Target, an NAD(P)H-binding protein from Actinomycetota (the sequence may be one domain of it): MRIALLGGTGRTGRQLIRVLLDRGHELNALVRTPAKIRPDLERVNMIVGVSDSPQALNDLLKDADIVISALGPDKKDPTLQSRTAAVLIPAMNRHGIVRFIGVSGEGVDLPGDRKNLVAKVVTFGIQRLAGPMVQDKFREYELFRVSDLDWTLVRPPRLKDTKATGKITHDAHHATGSSSITRADLAVFIADLIEDPDYVQQAPFVAGI
Starting binder, a 71-residue minibinder: DDLEDDEEEFEKLLRQLIKLFEKYEKEYKKFLNSDDDDDDFEDFLDKFFSEFSRQAKKLEKFFKKIKKKKR

Backbone model:
Amino acid sequence: MRIALLGGTGRTGRQLIRVLLDRGHELNALVRTPAKIRPDLERVNMIVGVSDSPQALNDLLKDADIVISALGPDKKDPTLQSRTAAVLIPAMNRHGIVRFIGVSGEGVDLPGDRKNLVAKVVTFGIQRLAGPMVQDKFREYELFRVSDLDWTLVRPPRLKDTKATGKITHDAHHATGSSSITRADLAVFIADLIEDPDYVQQAPFVAGI
Amino acid sequence: DDLEDDEEEFEKLLRQLIKLFEKYEKEYKKFLNSDDDDDDFEDFLDKFFSEFSRQAKKLEKFFKKIKKKKR
């Protein structure tokens, strides 16, 4: 498939690029800063621009079959996620692209969620510490929820840079209580969702075992 | 007495969690005004999650201990 990728220069995005290329996919990647270009990006069609630019997103979505986003936090821009979604969703509709897979976080509370004590305490802490960032991810969810797209917003806990374990658990509403997942395991899970409709219009928790 | 010891332990655990949060709240505000890059911001958040989760696990162990005493 040809995949339109946001956040490819971040730590999670780099793991996604590796996994997606190893599986034979082709990538259009949105890059904000060309100086972050690495040799592994030579196999990627790079689009230079910001994620809330309609022109950049139109270029990114050309010939794409699916959109994947691993946009990380930006301390100076706590509305980035919702602004990106607000421009991306109409652009996807214009290009006839219906599948979206993005990375949200365990700190976003949705109806029907079940969290153990540790997850509840951590959620409370991050909501108090970085409230605008968590609220932005909730606004992103609200925009996708009311869209007609086949969206999935994955909610991992703490991300680690150790190698893949191949051992994860996931559920639409139950936070498993594990406090972390590796970025490599998260990338594999996201890549698996490309052909698996199990979490269409859902926001699953995912964690290492 | 066992009840007072348990109340003291709970209060200590809660105070440790509050102090940890206040520490990171101060650092978060300073961090937002700094020139540090996005990877440094991710590392800051990771450290917060790791330390806060460790303290939350202590609280979880305490409640498990209390629950066993009632059985």

All structures and binding effects described here are computed, not measured. Residues are numbered along each chain as shown.

The binder places two helices, joined by a short loop, against the target. Three zones of the target meet it. The first is a greasy helical surface: Leu117, Val118, Val121, Val122, Gly125, Ile126 and Leu129, with Arg128 alongside. The binder covers it mainly with aromatic side chains, Phe21 and Tyr28 from helix 1 and Phe48, Phe49, Phe52 and Phe63 from helix 2. The second is a basic patch, Arg11, Arg158 and Arg183, faced by the acids Glu42, Asp43 and Asp46 of helix 2. The third is a loop, Pro73 to Lys75, which meets the end of helix 1, the connecting loop and the start of helix 2.

Each design below is made from the best design so far and compared with it.

### Design 1: F21Y and F52R

Both swaps fall on the greasy surface. In the starting design, Phe21 of helix 1 lies against target Gly125, Arg128 and Leu129, while Phe52 of helix 2 covers Val121 and Gly125. F21Y adds a hydroxyl to the ring; F52R replaces a ring with a long, charged chain.

The pair is predicted to be very harmful, and the starting design stays the best. The model gives no dependable placement, so new contacts cannot be read. A likely reason is that a charge at position 52 suits Val121 poorly, though the swaps are not separated.

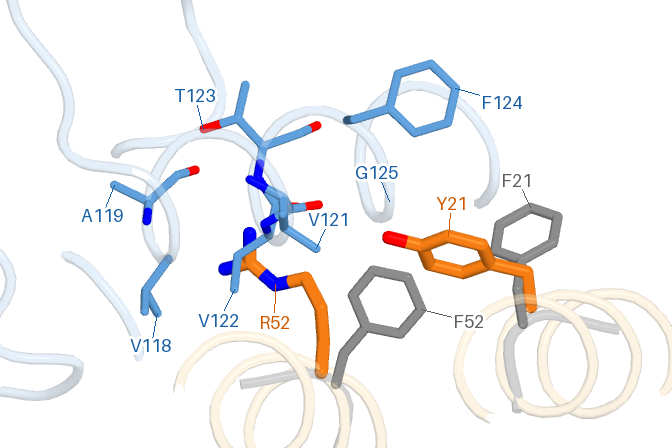
The swaps F21Y and F52R near target Val118, Val121, Val122 and Gly125, with the old side chains gray, the new ones orange and the target's residues blue. Throughout, dashed lines are the polar contacts of just the one model drawn; the discussion ignores those that don't recur across predictions.

### Design 2: F21S and L59F

F21S puts a small polar side chain where Phe21 meets Gly125, Arg128 and Leu129. L59F enlarges a helix 2 residue that has no steady contact with the target.

This design is expected to hurt binding, and it is not carried forward. Ser21 hydrogen-bonds to target Arg128 but no longer covers Gly125 or Leu129, and Phe59 only grazes Leu117. Elsewhere, Glu25 gains a salt bridge with Arg128, while Asp46 and Ser50 lose Arg158. The lost aromatic surface at position 21 probably outweighs the new polar contacts.

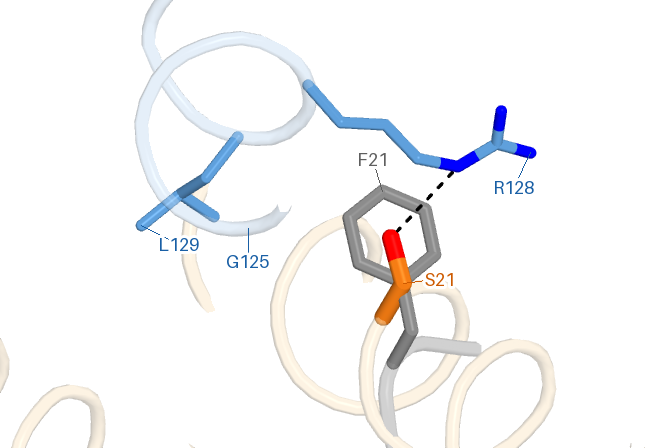
The swap F21S beside target Gly125, Arg128 and Leu129.

### Design 3: D38F and E60V

Asp38, at the start of helix 2, sits near target Asp74, a like charge. Glu60, further along the same helix, rests on Val118. Both acids become hydrophobic.

The two swaps are predicted to be harmless, leaving binding about the same, so the best design so far does not change. Phe38 settles on Gly72 and Pro73, and Val60 reaches Leu117 as well as Val118. Against that, Leu17 loses Val121 and Ala56 loses Val118. The new greasy contacts may simply be offset by those lost nearby.

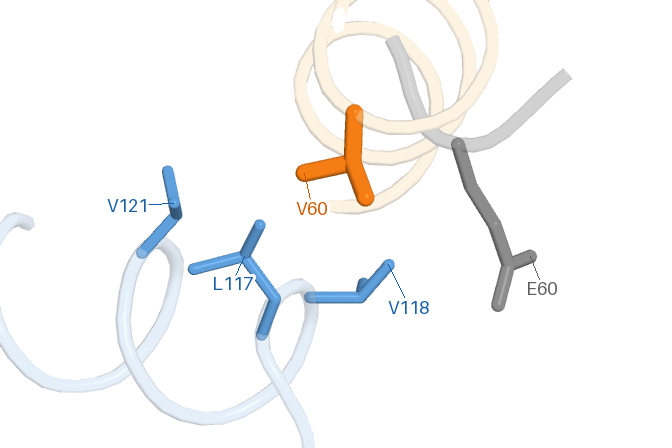
The swap E60V beside target Leu117, Val118 and Val121.

### Design 4: D43Q and F63A

Asp43 of helix 2 forms a salt bridge with target Arg11, and D43Q keeps a polar side chain there but removes its charge. Phe63, near the far end of the helix, covers Leu117; F63A cuts it back to a methyl group.

Binding is expected to suffer, and the starting design remains the best. Gln43 makes only slight contact with Arg11, and Ala63 has no steady partner. Glu60 picks up Leu117, but Leu17 loses Val121 and Asp46 loses Arg158. A lost charge pair and a lost ring could each contribute; the design does not tell them apart.

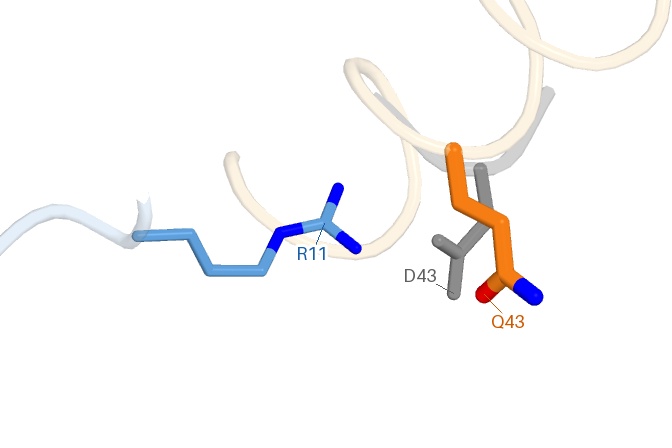
The swap D43Q beside target Arg11.

### Design 5: F31R and F48L

Phe31, near the end of helix 1, rests on target Lys75, and its backbone hydrogen-bonds to the same residue. Phe48 of helix 2 spans Gly125, Ile126 and Leu129. F31R brings in a positive charge, and F48L trades a ring for a smaller branched chain.

The combination is predicted to be very harmful and is dropped. The modelled complex has no reliable pose to inspect. Arginine beside Lys75 would set like charges together, which may be part of the problem, but the shared blame cannot be divided.

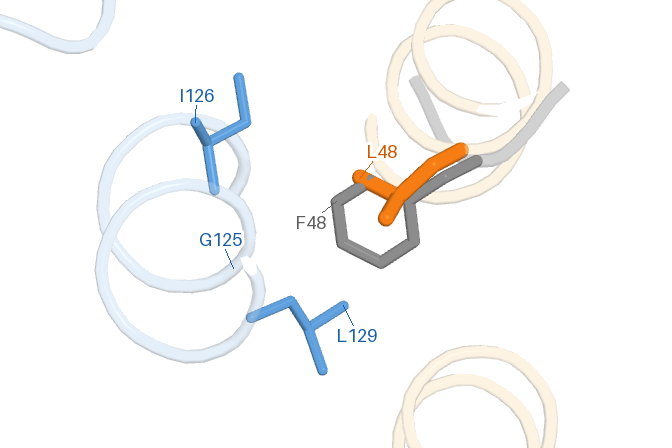
The swap F48L beside target Gly125, Ile126 and Leu129.

### Design 6: Y24L and L45H

These two residues sit at the edge of the contact area: Tyr24 of helix 1 brushes target Leu129, and Leu45 of helix 2 brushes Ile126. Y24L removes an aromatic ring, and L45H makes a greasy position polar.

Despite those light contacts, the design is expected to hurt binding badly, so the best design so far is kept. No trustworthy pose emerges. The original contacts are too slight to explain so large a drop.

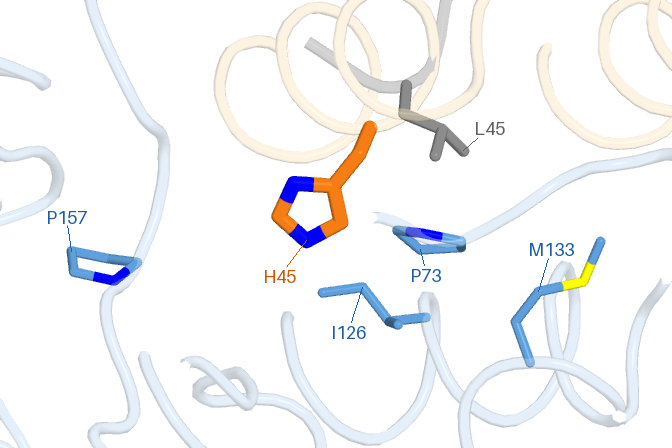
The swap L45H near target Pro73, Ile126, Met133 and Pro157.

### Design 7: L32F and E42R

Leu32, at the end of helix 1, rests on target Lys75. Glu42 of helix 2 forms salt bridges with Arg11 and Arg183 and also touches Pro73. L32F enlarges the first side chain; E42R reverses the charge of the second.

Together they are predicted to be very harmful, and neither is retained. The placement of the binder becomes uncertain. Arginine at position 42 would face two target arginines, so repulsion is a plausible cause, with any effect of L32F unresolved.

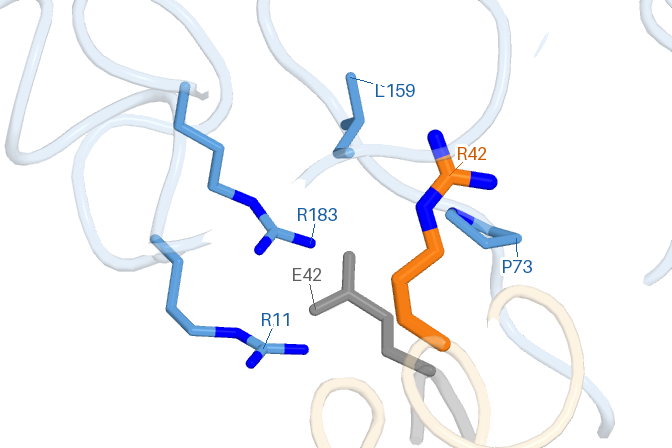
The swap E42R beside target Arg11, Pro73, Leu159 and Arg183.

### Design 8: F21L and F48M

Here two rings on the greasy surface give way to flexible, non-aromatic side chains. Phe21 touches Gly125, Arg128 and Leu129; Phe48 touches Gly125, Ile126 and Leu129.

The outcome is predicted to be harmful, so both phenylalanines stay. Leu21 keeps only Arg128, and Met48 keeps only Leu129. Glu25 gains a salt bridge with Arg128, and Phe52 shifts from Val121 towards Leu129. Staying hydrophobic does not seem to be enough: the narrower side chains probably cover less of the surface.

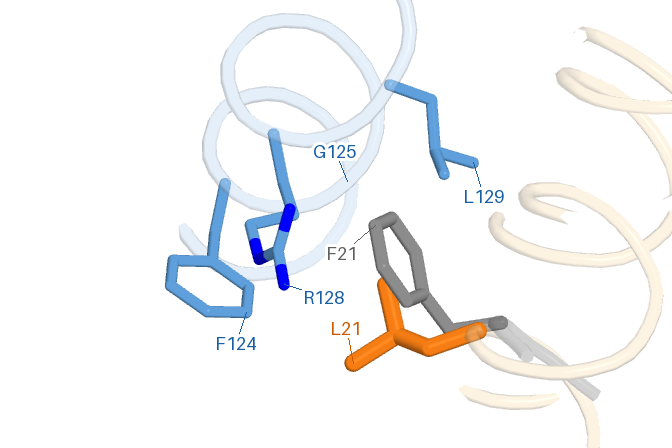
The swap F21L beside target Phe124, Gly125, Arg128 and Leu129.

### Design 9: Y28L and K57N

Tyr28 of helix 1 lies on target Leu129 and Ala130. Lys57 of helix 2 lays its chain along Val118. Y28L removes a ring and its hydroxyl, while K57N shortens a long side chain and removes its charge.

This pair is expected to hurt strongly, and the starting design is still the best. Its pose cannot be trusted, so the new contacts stay unknown. Both swaps reduce the surface offered to the greasy helices, which may matter, but their effects are not separated.

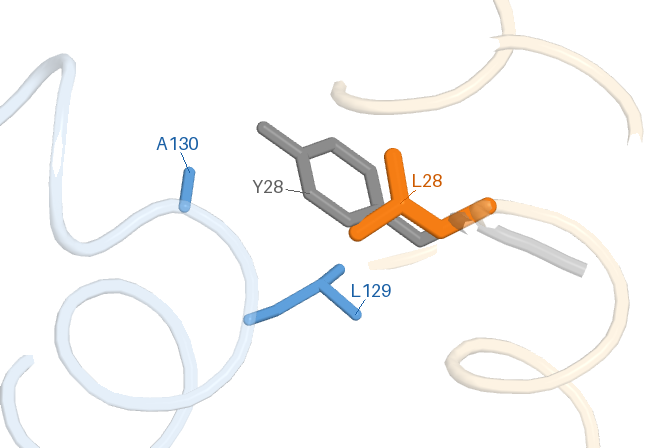
The swap Y28L beside target Leu129 and Ala130.

### Design 10: E25W and D38R

Glu25 of helix 1 only skims target Leu129, and E25W offers it a large ring. Asp38 sits close to Asp74, and D38R replaces that like charge with an opposite one.

Though both ideas look reasonable on paper, the design is predicted to be harmful and is set aside. Trp25 does cover Leu129, and Arg38 does form a salt bridge with Asp74. However, Arg38 also comes near Arg32, Tyr28 loses Ala130, and Ser34 loses its side-chain hydrogen bond to Lys75. The new like-charge contact and the lost neighbors may cancel the gains.

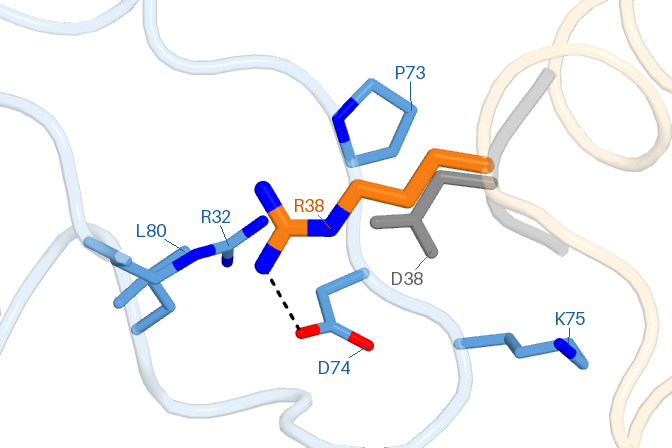
The swap D38R near target Arg32, Pro73, Asp74 and Lys75.

### Design 11: F41E and F48L

Phe41, early in helix 2, covers target Pro73, Lys75 and Met133. F41E makes it acidic. F48L again shortens the side chain facing Gly125, Ile126 and Leu129.

A large loss is predicted, and the best design so far is unchanged. There is no dependable pose to compare. Glutamate might attract Lys75, but it is a poor match for Pro73 and Met133; the loss of the Phe48 ring may add to the harm.

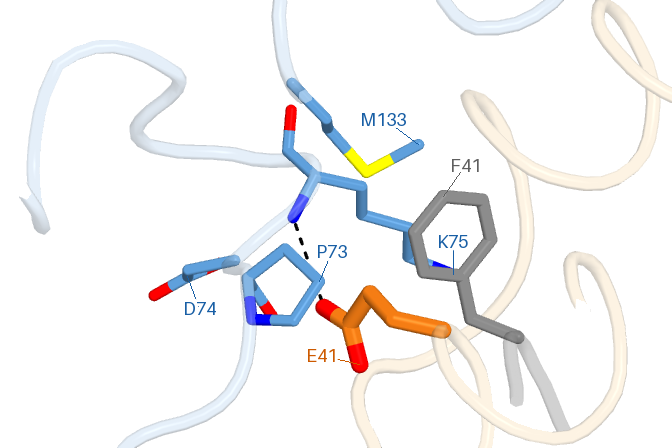
The swap F41E beside target Pro73, Asp74, Lys75 and Met133.

### Design 12: D46E and S50E

Both positions of helix 2 face the basic patch. Asp46 forms a salt bridge with target Arg158, and Ser50 touches the same arginine. D46E lengthens an acid, and S50E introduces one.

The pair is predicted to be helpful, and this becomes the best design so far. Glu50 takes over the salt bridge with Arg158, while Glu46 pairs with Arg11 and Arg183. Phe49 loses Ile126. An added negative charge among three arginines is the likely benefit, although the share of each swap is unknown.

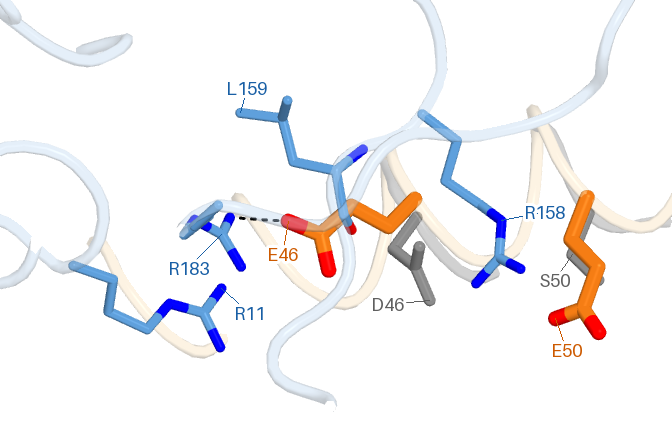
The swaps D46E and S50E beside target Arg11, Arg158, Leu159 and Arg183.

### Design 13: E25K and E46Q

Starting now from the design with Glu46 and Glu50, E25K reverses the charge of a helix 1 residue that barely meets Leu129. E46Q neutralizes the side chain that pairs with Arg11 and Arg183.

This design is expected to help further, and both swaps are carried forward. Lys25 still makes only marginal contact with Leu129. Gln46 gives up its salt bridges, lies against Arg158 and Leu159, and hydrogen-bonds to the backbone of Leu159. Asp39 gains a backbone hydrogen bond to Arg11, and Phe49 regains Ile126 but loses Pro157 and Ser179. Glutamine's neutral polar group may suit the backbone of Leu159; the contacts do not show what E25K contributes.

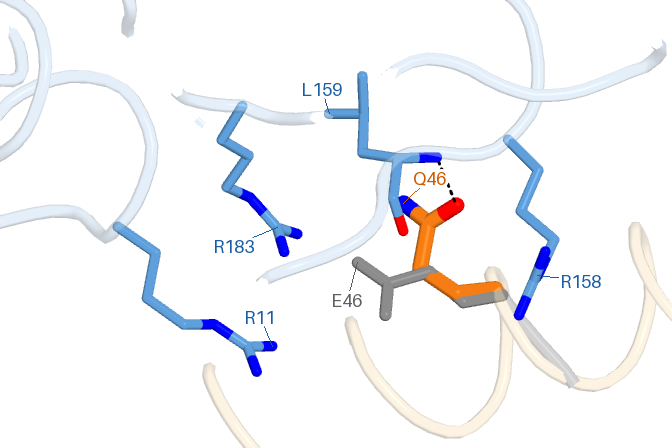
The swap E46Q beside target Arg11, Arg158, Leu159 and Arg183.

### Design 14: E42W and K57W

Glu42 now holds salt bridges with target Arg11 and Arg183, and Lys57 still lies on Val118. Both become tryptophan, the bulkiest side chain.

The double swap is predicted to be very harmful, so Glu42 and Lys57 remain. Trp42 moves onto Gly72 and Pro73, and Trp57 keeps Val118. The loss of the acid facing two arginines is the clearest change, and a likely reason.

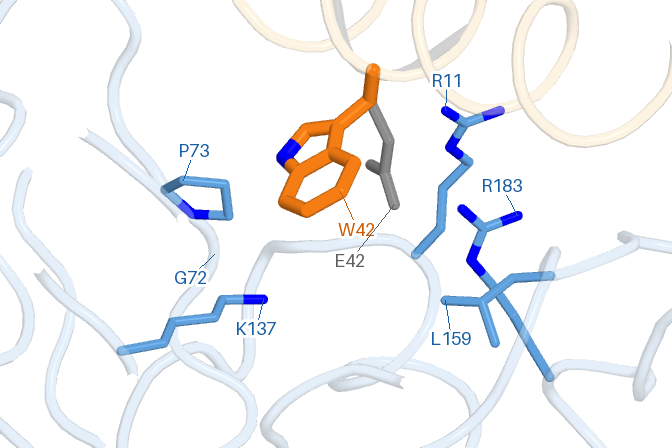
The swap E42W near target Arg11, Gly72, Pro73 and Arg183.

### Design 15: L17I and D36S

Leu17 of helix 1 rests on target Val121, and L17I changes only where the chain branches. Asp36, in the connecting loop, hydrogen-bonds to Lys75 through its backbone; D36S swaps the acid for a small hydroxyl.

This is expected to hurt, and design 13 remains the best. Ile17 has no steady contact. Ser36 keeps the backbone bond and adds a side-chain hydrogen bond to Lys75. That gain evidently does not compensate, perhaps because Val121 is left less covered or because a negative charge near Lys75 is gone.

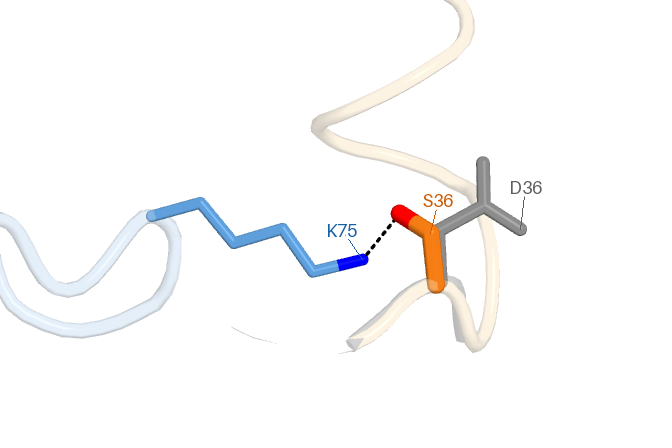
The swap D36S beside target Lys75.

### The best design overall

Design 13 is the overall best, and its predicted improvement over the start is large. It differs from the start by E25K, D46Q and S50E.

Final binder: DDLEDDEEEFEKLLRQLIKLFEKYKKEYKKFLNSDDDDDDFEDFLQKFFEEFSRQAKKLEKFFKKIKKKKR

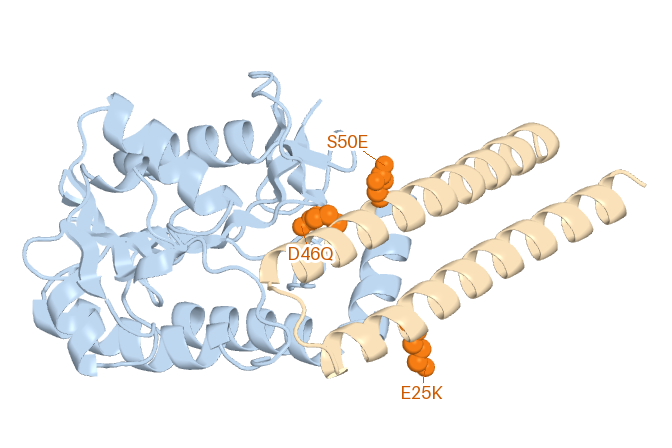
The whole final complex, with the target pale blue, the binder pale orange and the side chains that differ from the start shown as orange spheres.

### What this target wants from a binder

For the greasy helices, the predictions favor broad aromatic side chains at Phe21 and Phe48. Every replacement tried there accompanies a loss, though always alongside another swap. Phe52, Tyr28 and Phe63 look worth keeping on thinner evidence, as does Leu17 against Val121.

For the basic patch, they favor acids at positions 42 and 43, facing Arg11 and Arg183, and glutamate at position 50, facing Arg158. Position 46 is different: a neutral glutamine reaching the backbone of Leu159 appears in the best design, so more negative charge is not always better.

Around Lys75, they favor keeping Phe31, Phe41 and the connecting loop. Position 38 tolerates phenylalanine in one pairing, while arginine appears in a harmful one.

The swaps to avoid are charges on the greasy surface, arginine facing the target's arginines, and the loss of aromatic rings. Because all swaps are tested in pairs, these remain leanings, not proofs.